The starting design is a 77-residue minibinder with three helices, modelled against a hydrogenase maturation protease from a Planctomycetota bacterium. No experiment underlies what follows: every structure and every binding outcome is a computed prediction.

Target sequence: MGSNRPRILVLGIGNPLAGDEGIGIHVIERIQKQELPPNVRVVDGGTGGIDLVQFLEECDCAVVVDAADMKAPPGTCRVFSLDEVDAMGRSSTMSLHQADFPSVVRLTRMLTRCPDVIRVVGIQPEVLRWQTTLGPMLTSKFDEIVDRVLAEVESCQHMTPLVAQAT

Starting binder sequence: SDRERFEDLTEADLDAIFAGLPDTPDADEDLDRAVGAIVRIVARHFGPSFTARSARLLERLLRRKARRIWRARRRAA

The two are predicted to dock like this:
Amino acid sequence: MGSNRPRILVLGIGNPLAGDEGIGIHVIERIQKQELPPNVRVVDGGTGGIDLVQFLEECDCAVVVDAADMKAPPGTCRVFSLDEVDAMGRSSTMSLHQADFPSVVRLTRMLTRCPDVIRVVGIQPEVLRWQTTLGPMLTSKFDEIVDRVLAEVESCQHMTPLVAQAT
Amino acid sequence: SDRERFEDLTEADLDAIFAGLPDTPDADEDLDRAVGAIVRIVARHFGPSFTARSARLLERLLRRKARRIWRARRRAA
């Protein structure tokens, strides 16, 4: 009798050379240093792209961390479903800095299995110039942001793993 | 301007394309042509971020999908 725990992907995307645009990468670097359950995989996804299909096809739940322009105070952290990202993008109320990610998910669904549950943790950036460090506001909120991502991972732990139905 | 775009391509479209190809494991100019066409649609959508590595990965995934469809077709026959 094997484990019924879901396979959880924690995926950081962003550009760590461009200040706060690297928040997704910095978060997963902190999380990688912690002891994690064996069903949790943490991945540095770089700036995104088709390579992410390989990771998406092997999980039941994905928690994705990216900078997002939400027209909110710097360091604001919110969780979106992918449907919400698409809807808010159409109304110009929010956009991910890694704008290709929704297309990568759509491609995954066309080619192979893909988790139904993808939660995007968006963090409002402030400092976007060339630097390897976060700006002061995101630095001051960093532990809170990491804790919010870990809370989403814990929420995924209570999900029933996806069961492919023959059709 | 009327060319098929990534936004218009669905999983069902891919399934139909591959299901309609000849099931010949040794020679597959039709498969190569279909894979190439799909890769070009995807490459156009992603633009400069689409690399030679992206192309190789996408080709592998498309061929894997085609083989699964053909295997299912053989079992139904």

The binder covers a largely helical site. Its N-terminal loop lies along the target's Arg106 and Met110, while Phe46 in its second helix rests against the target's Ile50, Asp100, Ser103 and Val104. Its third helix presents leucines to the target's Ile50, Val53, Leu107 and Leu111, and arginines to Asp51, Gln54 and Glu57.

All mutations are in the binder. Each variant is made from, and compared with, the baseline, meaning the best design so far.

## Variant 1

Glutamate 7 changes to arginine, phenylalanine 50 to leucine, leucine 61 to methionine and arginine 64 to lysine. Predicted affinity falls sharply. The first three positions keep their contacts, and Met61 also reaches the target's Thr112. Arg64, however, forms a salt bridge with the target's Glu57 and a hydrogen bond to Thr112, whereas Lys64 only grazes Glu57. Lysine keeps the charge but lacks arginine's reach and branched hydrogen-bonding group, a plausible contributor to the loss.

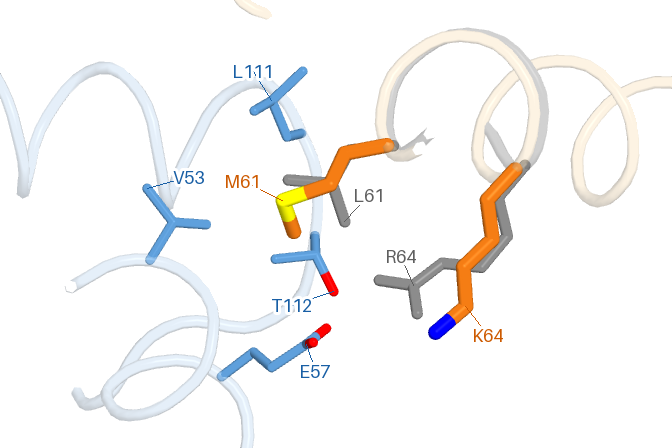
Leucine 61 to methionine and arginine 64 to lysine near the target's Val53, Glu57, Leu111 and Thr112, with old side chains gray, new ones orange and target residues blue. These views use one predicted model apiece and draw its polar contacts as dashes; the text counts only contacts that most of the models share.

## Variant 2

With leucine 9 to tryptophan, leucine 58 to glutamate and lysine 65 to methionine, the binder is expected to bind far less tightly. No reliable pose emerges, so only the old contacts offer clues. Leu58 lies against the target's Leu107 and Leu111, where a charge would probably be costly. Methionine also cannot replace the side-chain hydrogen bond from Lys65 to the target's Met110 backbone.

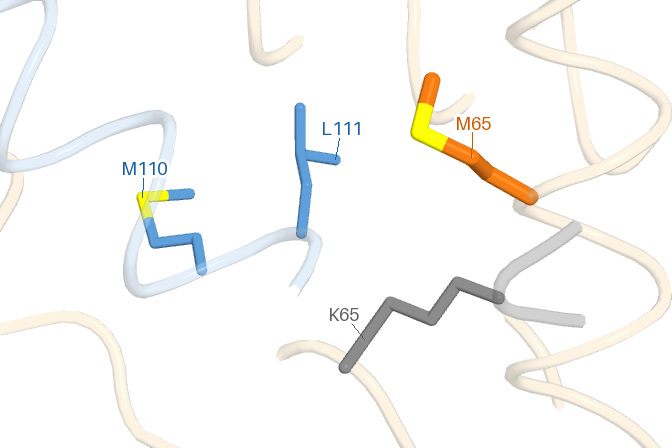
Lysine 65 to methionine near the target's Met110 and Leu111, with the variant laid onto the baseline pose.

## Variant 3

This variant combines phenylalanine 6 to lysine, leucine 9 to methionine, phenylalanine 46 to leucine and phenylalanine 50 to proline. It is predicted to engage the target much less strongly than the baseline, and its placement is uncertain. In the baseline, Phe6 covers the target's Ser103, Leu107 and Met110, while Phe46 and Phe50 both meet Ile50. Removing these rings together probably sacrifices much of the nonpolar interface.

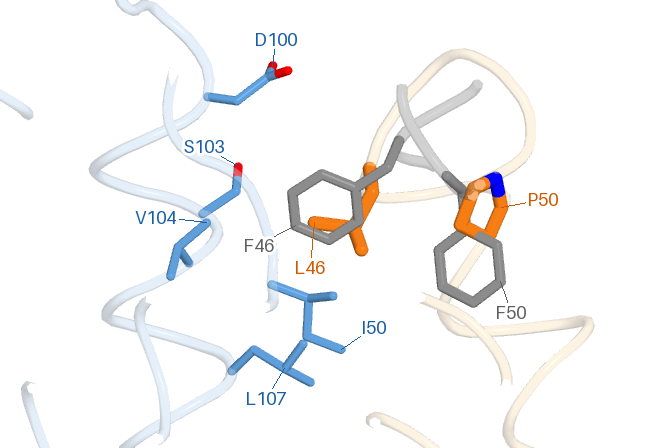
Phenylalanine 46 to leucine and phenylalanine 50 to proline, with the target's Ile50, Asp100, Ser103, Val104 and Leu107.

## Variant 4

Phenylalanine 6 becomes histidine, serine 49 proline, phenylalanine 50 alanine and leucine 61 tyrosine. Computed affinity drops steeply, again without a dependable pose. Histidine is more polar than Phe6, alanine offers the target's Ile50 little surface, and tyrosine may fit poorly where Leu61 meets the target's Val53 and Leu111. Any of these could contribute.

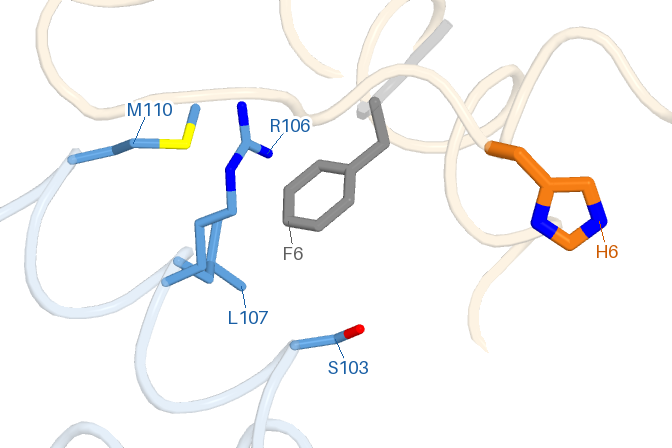
Phenylalanine 6 to histidine near the target's Ser103, Arg106, Leu107 and Met110, with the variant laid onto the baseline pose.

## Variant 5

Following phenylalanine 6 to isoleucine, leucine 9 to tyrosine and histidine 45 to serine, the binder is predicted to bind less tightly. Ile6 merely brushes the target's Arg106 and Met110. Tyr9 keeps its backbone hydrogen bond to Arg106 but loses the packing on Met110, and Ser45 gives up the hydrogen bond to the target's Ser103. Thinner coverage of this helix likely explains the decline.

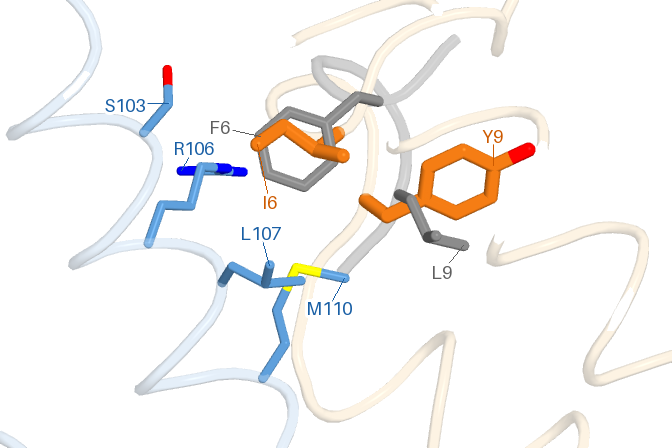
Phenylalanine 6 to isoleucine and leucine 9 to tyrosine beside the target's Ser103, Arg106, Leu107 and Met110.

## Variant 6

The variant carrying leucine 21 to alanine, threonine 24 to serine and aspartate 30 to serine engages the target more strongly in the model. These positions, in the first helix, the following loop and the second helix, make no steady target contact before or after, so contacts do not explain the gain. All three mutations enter the baseline.

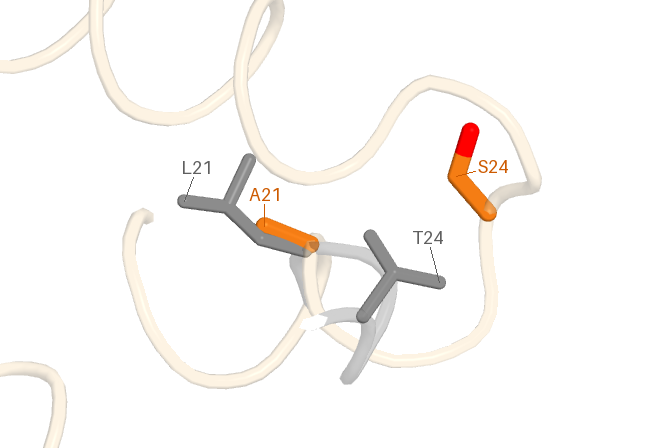
Leucine 21 to alanine and threonine 24 to serine, with no target residue close enough to draw.

## Variant 7

Leucine 9 changes to valine, arginine 53 to leucine, leucine 61 to glutamine and leucine 62 to valine. Predicted affinity is far lower. The binder's Arg53 salt bridge to the target's Asp51 disappears, as does position 9's packing on Met110. Gln61 and Val62 keep their packing, and Gln61 adds a hydrogen bond to the target's Glu57. Yet the binder's Leu57 loses the target's Ile50, and Leu58 loses Leu111, suggesting that the third helix sits less snugly.

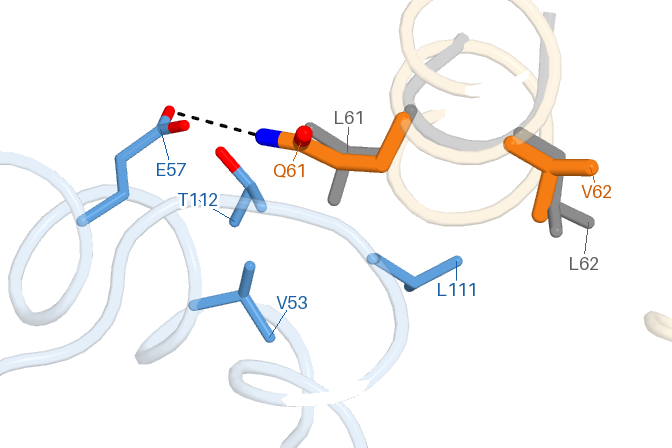
Leucine 61 to glutamine and leucine 62 to valine near the target's Val53, Glu57, Leu111 and Thr112.

## Variant 8

After glutamate 7 to phenylalanine, phenylalanine 46 to leucine and arginine 60 to glutamate, much weaker binding is expected. Phe7 adds packing on the target's Arg106, and position 60 loses only a marginal contact with Gln54. Leu46 still meets the target's Ile50 and Asp100 but no longer Ser103 or Val104, so it appears too small for the site. The binder's Leu58 also loses the target's Leu107 and Leu111.

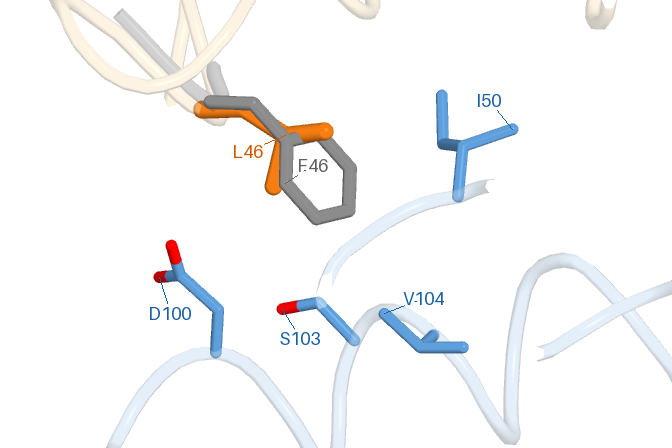
Phenylalanine 46 to leucine among the target's Ile50, Asp100, Ser103 and Val104.

## Variant 9

Here serine 1, arginine 3 and alanine 27 each change to proline, and isoleucine 69 to valine. The variant is predicted to engage the target more strongly than the baseline. None of these positions holds a target contact, and the binder's Leu14 even loses its packing on the target's Met110. Prolines may stiffen the N-terminal loop and the start of the second helix, but the contacts supply no explanation. All four mutations are carried forward.

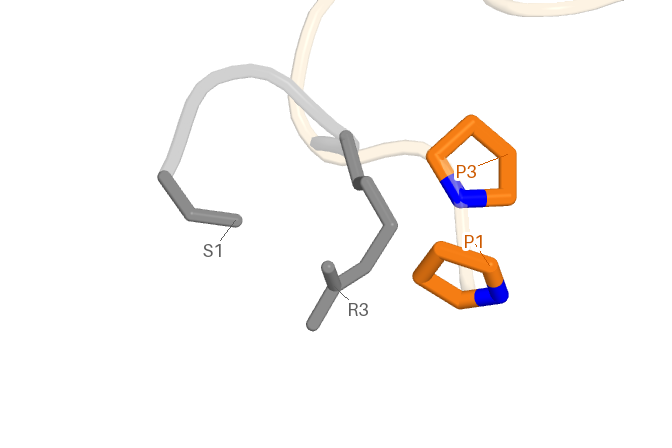
Serine 1 to proline and arginine 3 to proline, with the old binder laid onto the new pose and no target residue near enough to draw.

## Variant 10

Glutamate 7 becomes aspartate, arginine 64 glutamine and lysine 65 arginine. Computed affinity falls a long way. Asp7 keeps the backbone hydrogen bond to the target's Arg106, and Arg65, like the baseline's lysine, only skims Met110 and Leu111. Neutral Gln64 holds neither Glu57 nor Thr112, and the binder's Phe6 slips off Met110. A new hydrogen bond from the binder's Arg68 to the target's Leu111 backbone apparently cannot compensate.

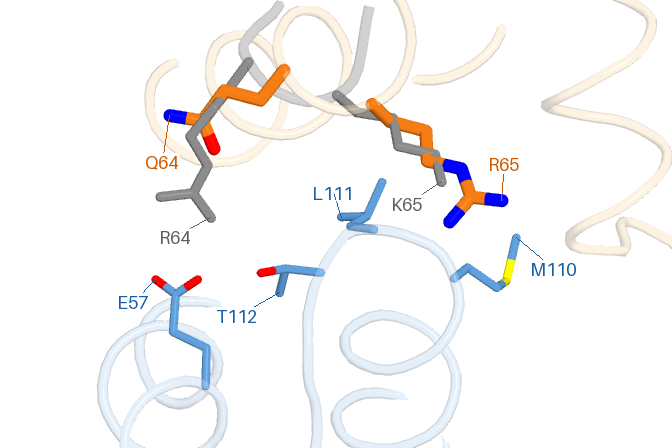
Lysine 65 to arginine and arginine 64 to glutamine near the target's Glu57, Met110, Leu111 and Thr112.

## Variant 11

With aspartate 8 to serine, arginine 60 to glutamate and arginine 64 to alanine, the binder is expected to bind far less tightly. Contacts at positions 8 and 60 are faint or absent either way, although Glu60 may put negative charge near the target's Glu57. Ala64 abandons both Glu57 and Thr112, the likeliest cause, and the binder's Leu9 loses Met110. Arg68 again reaches the target's Leu111 backbone.

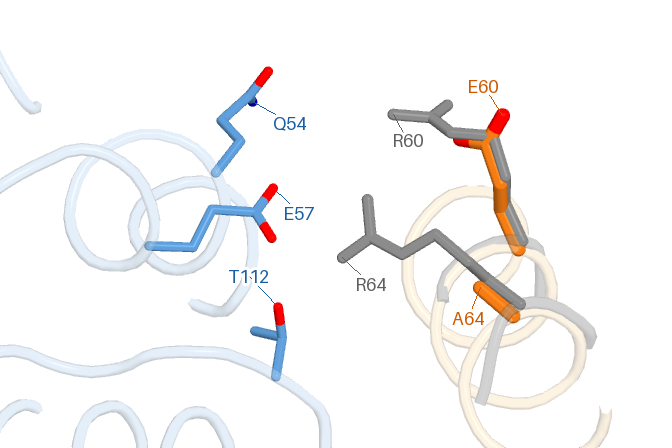
Arginine 64 to alanine and arginine 60 to glutamate near the target's Gln54, Glu57 and Thr112.

## Variant 12

The variant with leucine 61 to isoleucine, arginine 64 to glutamate and lysine 65 to glutamate is predicted to engage the target much less strongly. Ile61 retains the target's Val53 and Leu111, but Glu64 makes no steady contact and probably repels Glu57, while Glu65 only grazes Leu111. The disturbance extends further: the binder's Phe46 loses the target's Ile50, and Leu58 loses Leu107.

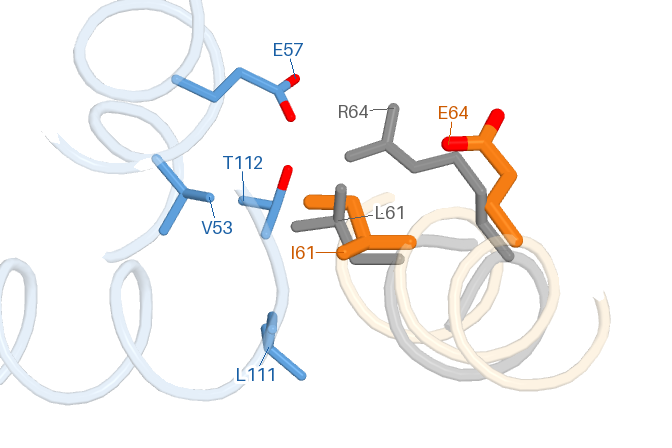
Leucine 61 to isoleucine and arginine 64 to glutamate near the target's Val53, Glu57, Leu111 and Thr112.

## Variant 13

Aspartate 8 changes to glutamate, glutamate 11 to aspartate, arginine 64 to isoleucine and arginine 68 to tyrosine. Predicted affinity declines sharply. Position 8 remains peripheral, the shorter Asp11 scarcely reaches the target's Met110, and Tyr68 loses light contact with Leu111 and Thr112. Nonpolar Ile64 cannot pair with Glu57. Every replacement of Arg64 has accompanied a large loss, which implicates it, although none is tested alone.

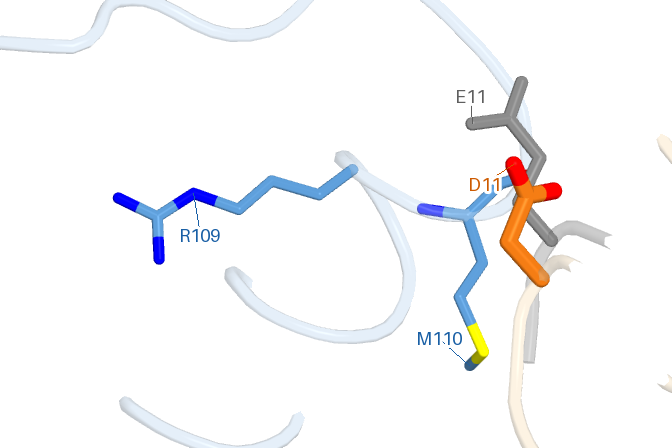
Glutamate 11 to aspartate beside the target's Arg109 and Met110.

## Variant 14

Following leucine 9 to isoleucine, leucine 14 to aspartate and phenylalanine 46 to tryptophan, the binder is expected to bind less tightly. Trp46 trades the target's Ile50 for Gly49 and Leu107 and adds a hydrogen bond to Asp100. Meanwhile Ile9 and Asp14 only brush the target's Met110, Phe6 leaves it, and positions 6, 7 and 9 lose their backbone hydrogen bonds to Arg106. The loosened loop may outweigh the new contacts, so tryptophan itself remains unjudged.

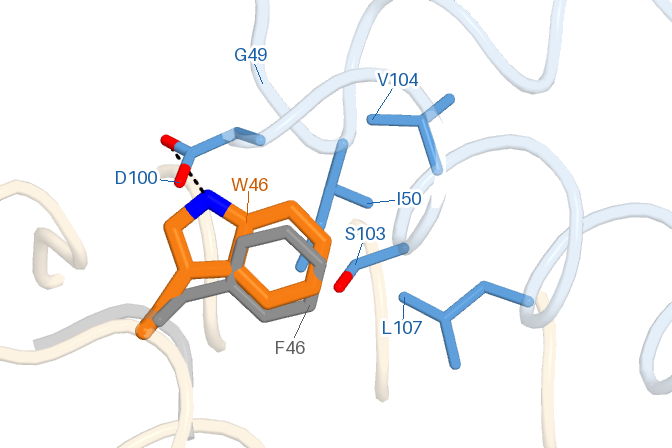
Phenylalanine 46 to tryptophan among the target's Gly49, Ile50, Asp100, Ser103, Val104 and Leu107.

## Variant 15

The variant combining aspartate 2 to leucine, histidine 45 to phenylalanine and arginine 73 to leucine is predicted to engage the target more strongly than the baseline. Only position 45 touches the target, exchanging a hydrogen bond to Ser103 for packing against it. That bond thus seems dispensable when a ring covers the surface, though the two noncontacting mutations may share the credit. All three are kept.

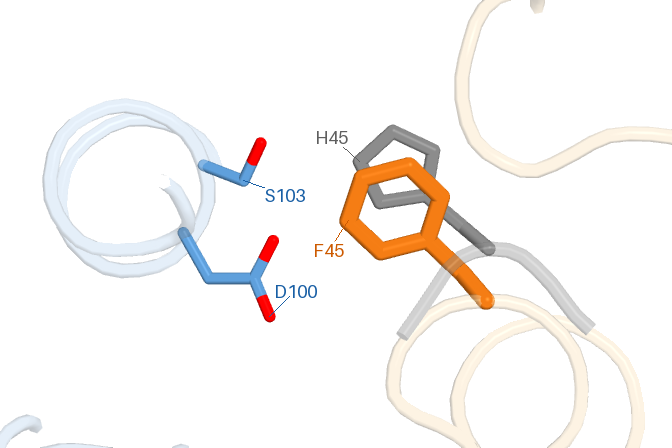
Histidine 45 to phenylalanine near the target's Asp100 and Ser103.

## The resulting design

Variant 15, which inherits the mutations of variants 6 and 9, is the best design overall. It has a confidently modelled interface and is predicted to bind far better than the start.

Final binder sequence: PLPERFEDLTEADLDAIFAGAPDSPDPDESLDRAVGAIVRIVARFFGPSFTARSARLLERLLRRKARRVWRALRRAA

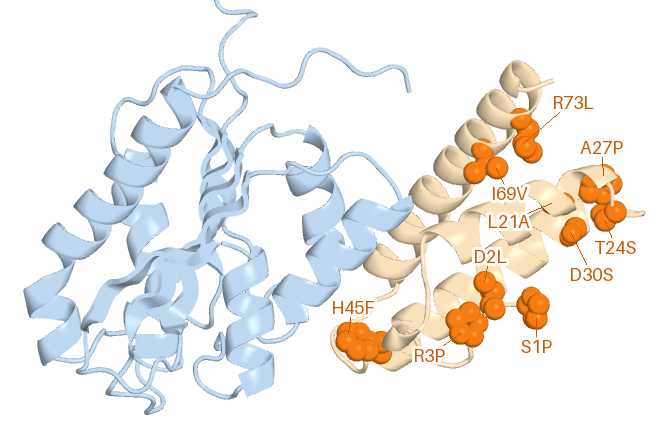
The whole final complex, with the target pale blue, the binder pale orange and side chains that differ from the start as orange spheres.

## What the target wants

Because mutations come in groups, preferences at single positions are inferences. The predictions favor a broad nonpolar face on the binder: Phe6 and Leu9 over the target's Met110, Phe46 between its Ile50 and Val104, Phe50 against Ile50, and leucines at 57, 58, 61 and 62 along Ile50, Val53 and Leu111. A ring at binder position 45 suits the target's Ser103.

Around this face, they favor Arg64 pairing with the target's Glu57 and Thr112, Lys65 and Arg68 reaching the backbone of Met110 and Leu111, and an N-terminal loop whose backbone holds Arg106. They disfavor shrinking the aromatic residues, placing charge in the nonpolar face, or replacing Arg64, even with lysine. Most retained mutations lie away from the target, so the predictions favor preserving this interface while varying the scaffold around it.